A helical phenylalanine stands out at this site on the Type II PCP domain protein from Actinomycetes, meeting aromatic rings from both chains of the starting antibody Fv. Nearby lies a hydrophobic patch with a mostly acidic rim.

Target: MPERDSHDSSTALIEKRVAEIWQDVLGMPDGTCDGTFFQLRGQSISAVRITGRIEDDLGIVVDVGVLFEDPDLAAFTREVLAARGAEGVAAGAGD

Starting antibody: VH: QVQLVQSGAEVKKPGASVKVSCKASGYTSTARFANWVRQAPGQGLEWMGWIAIRKGTTDYAQKVQGRVTMTADTSTSTAYMDLRSLRSDDTAVYYCARFTSGRGGRGLAVWGQGTTVTVSS VL: DIVMTQTPLSLSVTPGQPASISCKSSQSLLEDEGDSLRYWYLQKPGQPPQLLIYELSKLNSGVPDRFSGSGSGTDFTLKISRVEAEDVGIYYCMQLGNFRFTFGQGTKVEIK

This is the structural model for those sequences.
Amino acid sequence: MPERDSHDSSTALIEKRVAEIWQDVLGMPDGTCDGTFFQLRGQSISAVRITGRIEDDLGIVVDVGVLFEDPDLAAFTREVLAARGAEGVAAGAGD
Amino acid sequence: QVQLVQSGAEVKKPGASVKVSCKASGYTSTARFANWVRQAPGQGLEWMGWIAIRKGTTDYAQKVQGRVTMTADTSTSTAYMDLRSLRSDDTAVYYCARFTSGRGGRGLAVWGQGTTVTVSS
Amino acid sequence: DIVMTQTPLSLSVTPGQPASISCKSSQSLLEDEGDSLRYWYLQKPGQPPQLLIYELSKLNSGVPDRFSGSGSGTDFTLKISRVEAEDVGIYYCMQLGNFRFTFGQGTKVEIK
């Protein structure tokens, strides 16, 4: 089912990029990335890498503590999408 | 900007407990991750632990394991640190700090003003 | 846990001269980029600590570029190219490994 946000194509691109970063940082040697952050052996460096790359690539600032709450990819992606609105305010739509 | 405002100074006797609060104020201060750091007079900084605010998951420094409990109230954006069985060497300034990212760097960048706890007979 | 050792513990500097503070961790982190989770703080008298350098070498917003960080492995260094009166205070290194924060013991910097 498609996401019900007002920007379906932008949401889909964010979801894809987040999943790629998650896989790149947390993927197990056998290619699996199912499970929660801690089940995938996430560490403090993993959390800083994930949030840092999201900020660098997408301009979305995500509190690193979200990963210390031990989310799976779906839960983490929802947090990234929620954080998008808060940071996007600084850009301003007008001049 | 987020500001962290801590509860006032405390004077306690050995064997008592103290509970220090840390309220996040300012815009969008839904804290997810709160850290506690203390500093005895004339001494360095000592990390005590953190709490993942929404799930209540904690990790405590070995030196205070068993005597500290960290909690939070998301409805008031307030984190708490409760230290029990106080000893004279627990006399310190207790800071809360947040790990932040974005324009303020990626680290323990936002600190409360500190809470002085004095333990004396 | 990891022990962070700073040298020197005290430093008196003539204004305008450089200063250098070293920090050594008791062990490397599990991954190479774990070494980049190195931080420097300044605590001015009567104030909480303030972040100067994050992720080994990155300046926090508002920090003058006379401050720099570098290092590799277990060793990392804070340099001040020209010490000014406002730089007085205690400098702490810090690392984040295994979900735990560890501070060095501090280096007091004074103006001569």

All structures and effects on binding are computed estimates, untested by experiment. Residues marked heavy or light are the antibody's, and unmarked ones are the target's. Numbering is sequential along each chain. Each step modifies the baseline, the best design so far.

## Step 1: Light-chain acids

What does light E31D + D35N + G97L do?

Prediction: The combination is expected to enhance affinity and becomes the baseline. The shorter light D31 still rests on I45 but loses its salt bridge to R49, while light N35 and light L97 only graze the target. Heavy R106 also loses its bridge to E55, so the contacts leave the gain unexplained.

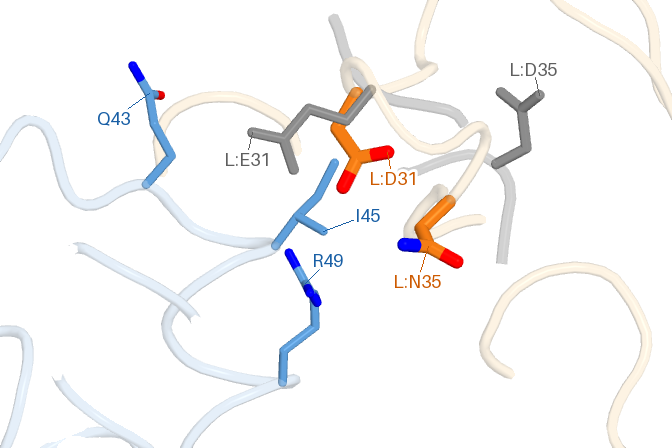
Light E31D + D35N near Q43, I45 and R49, with old side chains gray, new ones orange and target residues blue. Here and below, any dashes link polar atoms that lie close in one sampled model; some don't hold up in repeat predictions, and the text doesn't count them.

## Step 2: The CDR-L3 phenylalanine

How does heavy G104A + light E55K + light F99N fare?

Prediction: These substitutions are expected to reduce affinity. Light F99 lies against F37, F38, Q43, S44 and F68; asparagine hydrogen-bonds to S44 but gives up F37 and F38. The other two positions make little contact, so lost aromatic packing is a plausible cause.

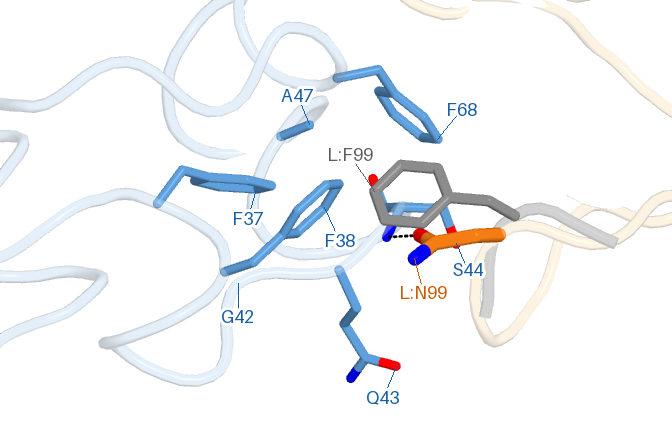
Light F99N beside F37, F38, S44 and F68.

## Step 3: Across both chains

What follows from heavy R32H + heavy S101V + light L37W?

Prediction: Reduced affinity is expected. Heavy H32 touches G65, V66 and E69 but lacks arginine's salt bridge to E79, as befits a mostly neutral side chain. Heavy V101 gains contact with D63, while light W37 loses leucine's contact with S44. Their separate effects are unknown.

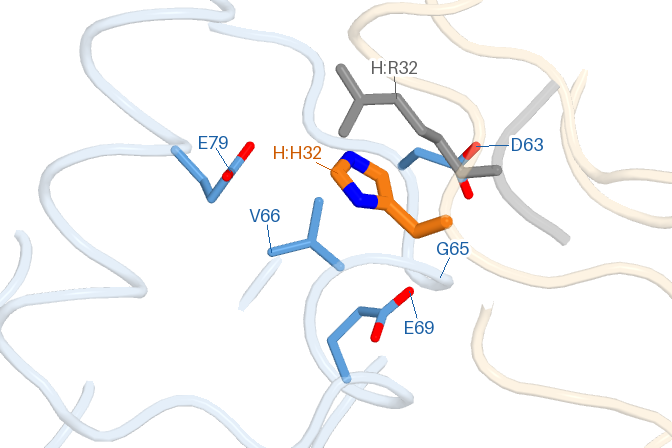
Heavy R32H among D63, V66, E69 and E79.

## Step 4: Two polar replacements

What about heavy R103T + light S36N?

Prediction: This pair is expected to reduce affinity. Heavy R103 leans on E55 and hydrogen-bonds to it through its own backbone, whereas threonine hardly reaches it. Light S36 had only a faint contact to lose. The loss at E55 may outweigh a new bridge from light D31 to R49.

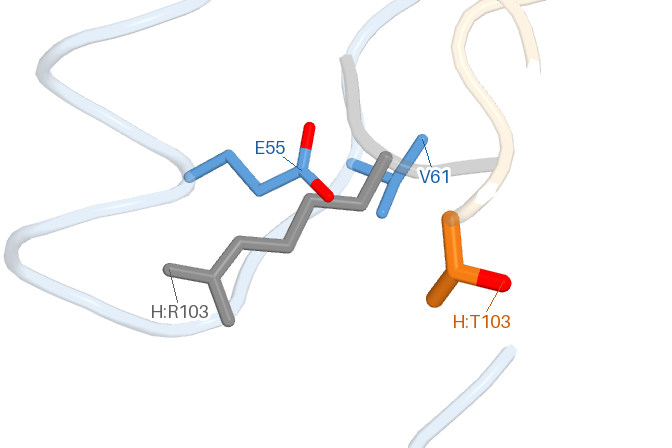
Heavy R103T near E55 and V61, with the old binder overlaid on the new pose.

## Step 5: Related side chains in CDR-H2

Where does heavy W50Y + R54K lead?

Prediction: Affinity is expected to stay about the same, and the baseline stands. Heavy Y50 gains contact with F68. Heavy K54 keeps the salt bridge to E79 and trades the one to E69 for a backbone hydrogen bond, so gains and losses may balance.

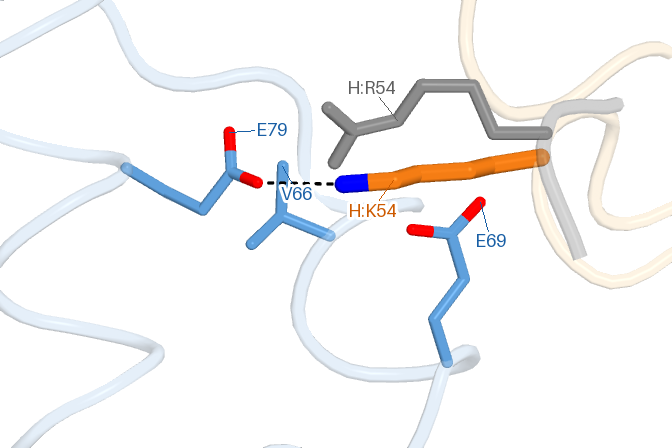
Heavy R54K beside V66, E69 and E79.

## Step 6: Neighbors in CDR-H3

What happens with heavy S101F + G102D + R103K?

Prediction: The trio is expected to reduce affinity sharply. No reliable pose emerges, so the new contacts are unknown. The original residues sit by E55, V61 and D63, where an added acid could be repelled and a large ring might not fit.

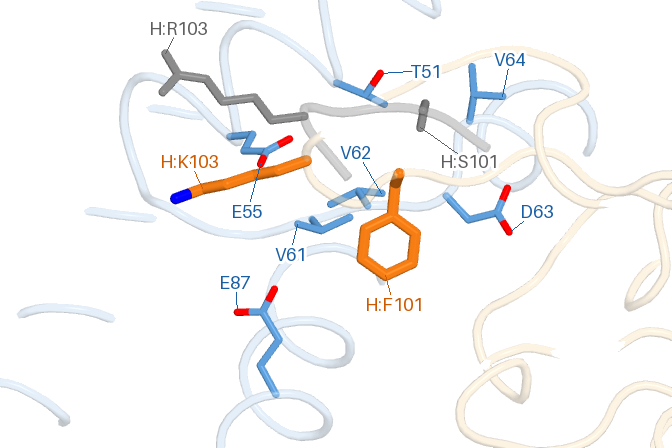
Heavy S101F + R103K, overlaid on the earlier pose, near T51, E55, V61 and D63.

## Step 7: Threonine and histidine

How does heavy S101T + R106H compare?

Prediction: It is expected to enhance affinity, and both substitutions carry forward. Where serine only brushed V61 and D63, heavy T101 nestles against V48 and V64 and hydrogen-bonds to T51. Its methyl and hydroxyl groups seem suited to this mixed surface. Heavy R103 also gains a bridge to E55. Neither residue at heavy 106 makes lasting contact here, though an indirect effect is possible.

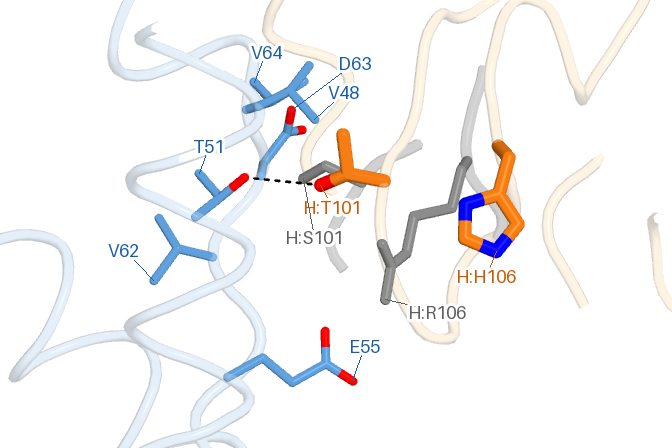
Heavy S101T + R106H with V48, T51, E55 and V64.

## Step 8: Both CDR3 loops

What does heavy F99M + heavy R103G + light L97A do?

Prediction: A large reduction in affinity is expected. Methionine fails to reproduce the ring's packing against V48 and V64, and glycine cannot form a salt bridge with E55. Light 97 remains marginal. The pose shifts, perhaps because two supports go at once.

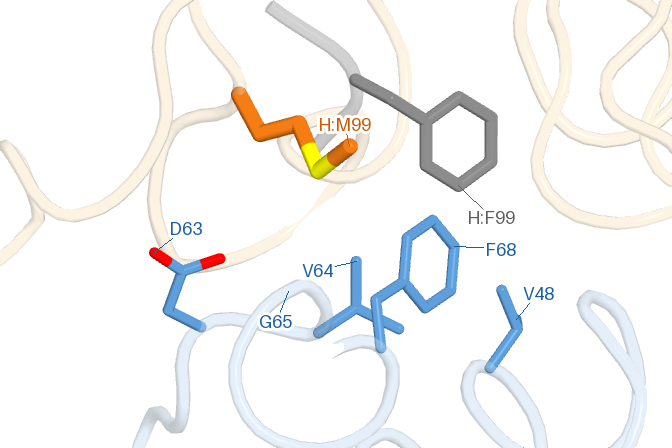
Heavy F99M near V48, D63 and V64.

## Step 9: Changing side-chain sizes

What comes of heavy F33L + heavy T101W + light E33D?

Prediction: Together they are expected to reduce affinity. Heavy L33 keeps F68 but loses G65, and light D33 preserves the bridge to R49. Heavy W101 spreads across more surface and hydrogen-bonds to E55 instead of T51. Heavy F99 loses V48, suggesting that tryptophan crowds its neighbor.

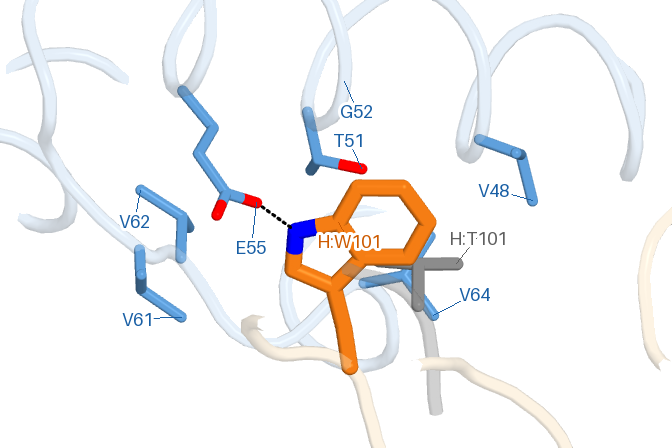
Heavy T101W among V48, T51, E55 and V64.

## Step 10: Each heavy-chain loop

How does heavy F33L + R54P + T101S fare?

Prediction: Enhanced affinity is expected, making this the baseline. Heavy L33 holds G65 and F68, and heavy S101 keeps V48 and the bond to T51. Proline gives up salt bridges to E69 and E79, but heavy A52 and heavy K55 gain contacts with E69, and light L96 gains a backbone bond to S44. Proline may favor a useful loop shape, though its effect is not isolated.

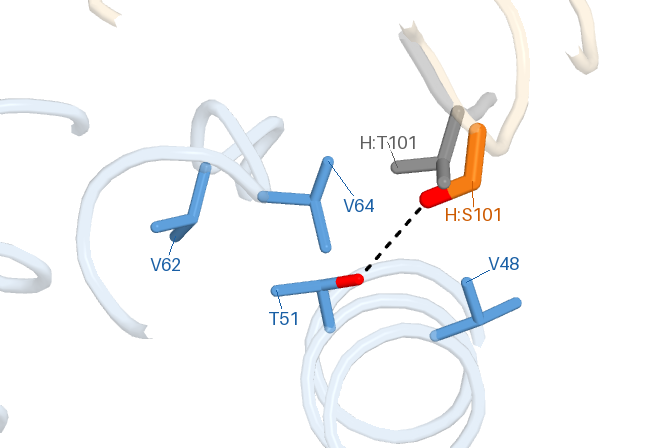
Heavy T101S beside V48, T51 and V64.

## Step 11: The CDR3 loops revisited

What does heavy F99M + heavy R103G + light L97A do on this baseline?

Prediction: Again it is expected to reduce affinity, though less severely. Heavy M99 holds V64 but not V48, and light A97 only skims S44. Heavy G103 makes backbone bonds to T51 and E55, which apparently cannot offset the lost packing and salt bridge.

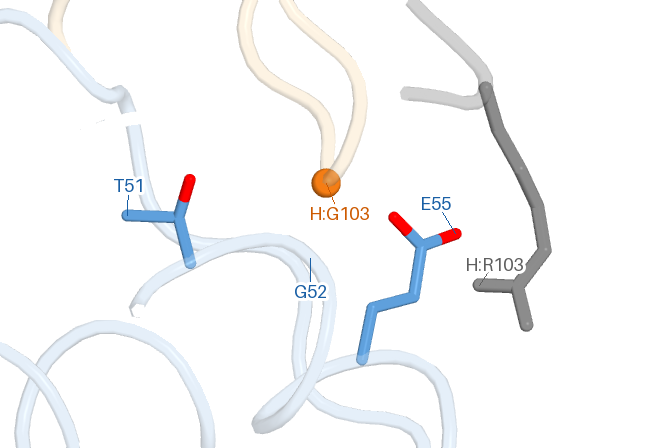
Heavy R103G near T51, G52 and E55, with the old binder overlaid on the new pose.

## Step 12: Around F68

What follows from heavy W50V + heavy A52W + light F99S?

Prediction: This set is expected to reduce affinity greatly, and the antibody cannot be placed with confidence. Two rings that met F68 are removed, while bulk is added where alanine met E69. Either change could disrupt the fit.

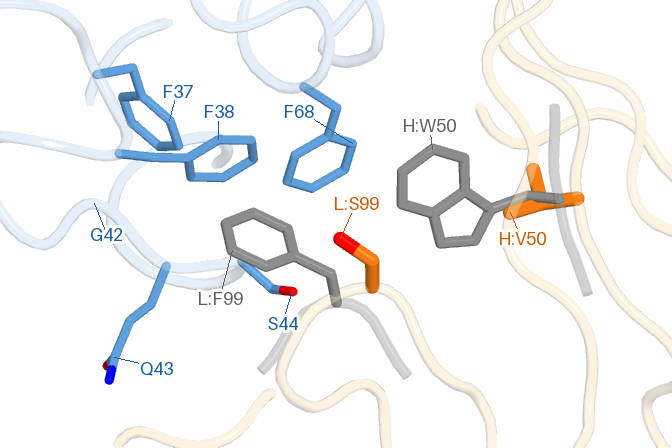
Light F99S + heavy W50V with F37, F38, S44 and F68.

## Step 13: Serine, proline and glycine

What about heavy A52S + I53P + R103G?

Prediction: The expected result is reduced affinity. In a shifted pose, heavy S52 bonds to D63 instead of resting on E69, and heavy P53 makes no lasting contact. Heavy G103 trades arginine's hold on E55 for a backbone bond to D56. Losing that hold may let the antibody slide.

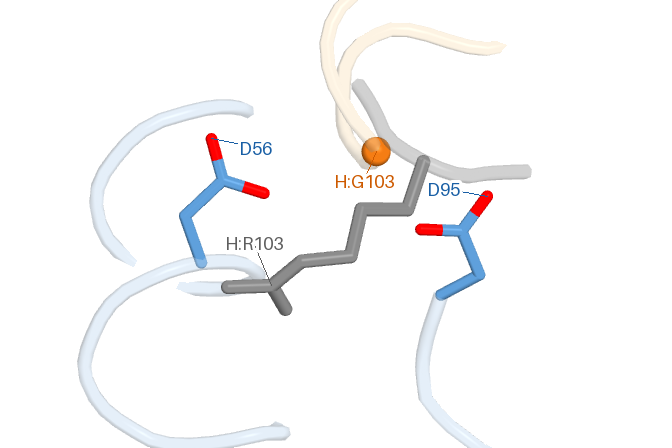
Heavy R103G with D56 and D95, the old binder overlaid on the new pose.

## Step 14: Both CDR1 loops

How does heavy R32Y + light S36L compare?

Prediction: The pair is expected to reduce affinity substantially. Heavy R32 runs along D63, G65 and V66 and bridges to E79, whereas tyrosine merely grazes D63. Light L36 gains packing against I45, seemingly too little to compensate.

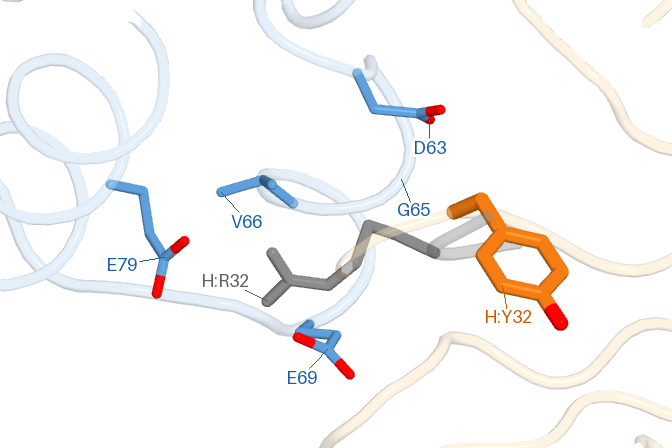
Heavy R32Y among D63, G65, V66 and E79.

## Step 15: Adding charges

What happens with heavy A52S + heavy G102R + light N35D?

Prediction: These changes are expected to reduce affinity. Heavy S52 adds a hydrogen bond to E69 and light D35 a bridge to R49, while heavy R102 scarcely meets E55. Losses elsewhere, including the bridge from heavy R98 to D63, may outweigh those gains.

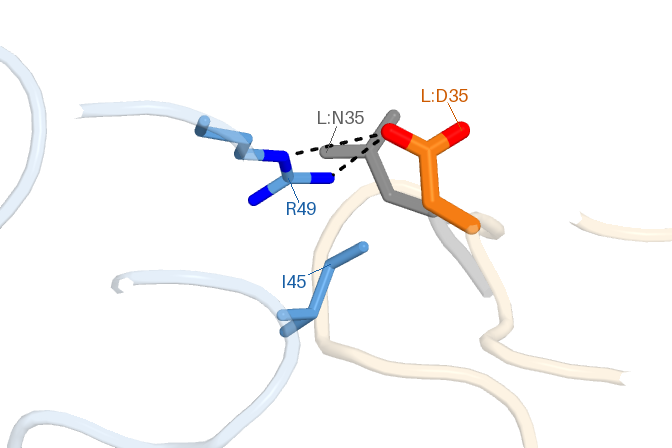
Light N35D beside I45 and R49.

## Step 16: Lysine and two prolines

Where does heavy R32K + A52P + R103P lead?

Prediction: It is expected to reduce affinity. Heavy K32 keeps the charge yet misses E79, suggesting that arginine's reach and shape matter. Heavy P52 meets F68 instead of E69, and heavy P103 touches E55 without the salt bridge or backbone bond.

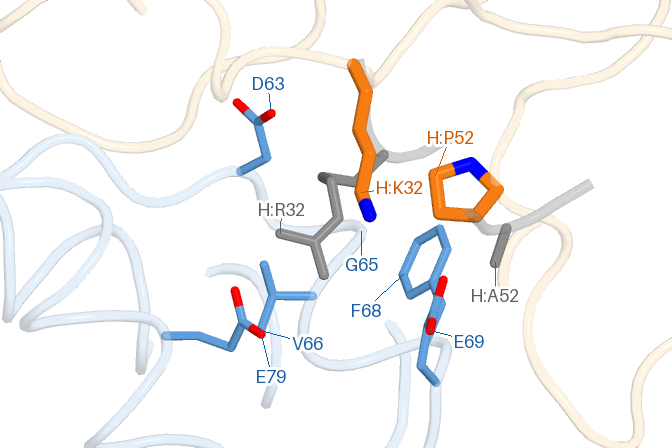
Heavy R32K + A52P near D63, F68, E69 and E79.

## What the target wants

The best design comes from step 10: VH: QVQLVQSGAEVKKPGASVKVSCKASGYTSTARLANWVRQAPGQGLEWMGWIAIPKGTTDYAQKVQGRVTMTADTSTSTAYMDLRSLRSDDTAVYYCARFTSGRGGHGLAVWGQGTTVTVSS VL: DIVMTQTPLSLSVTPGQPASISCKSSQSLLDDEGNSLRYWYLQKPGQPPQLLIYELSKLNSGVPDRFSGSGSGTDFTLKISRVEAEDVGIYYCMQLLNFRFTFGQGTKVEIK

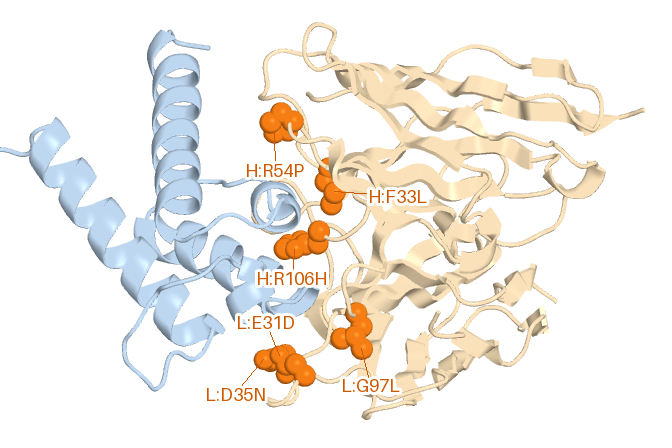
The final complex, with the target pale blue, the binder pale orange and side chains that differ from the start as orange spheres.

This design carries heavy F33L + R54P + R106H and light E31D + D35N + G97L. Its predicted affinity is far higher than at the start, with moderate confidence in the modeled interface. Because substitutions came in groups, preferences at single positions are inferences.

The predictions favor phenylalanine at light 99, against F37, F38 and F68, and at heavy 99, against V48 and V64. On the acidic rim they favor arginine at heavy 32 and heavy 103, reaching E79 and E55. Small side chains seem to suit heavy 101, where serine or threonine bonds to T51, and heavy 52, where alanine meets E69.

They disfavor replacing those phenylalanines and arginines or adding bulk at the small positions. Extra salt bridges alone do not ensure higher predicted affinity: those from heavy 54 and light 31 both disappear in favored designs.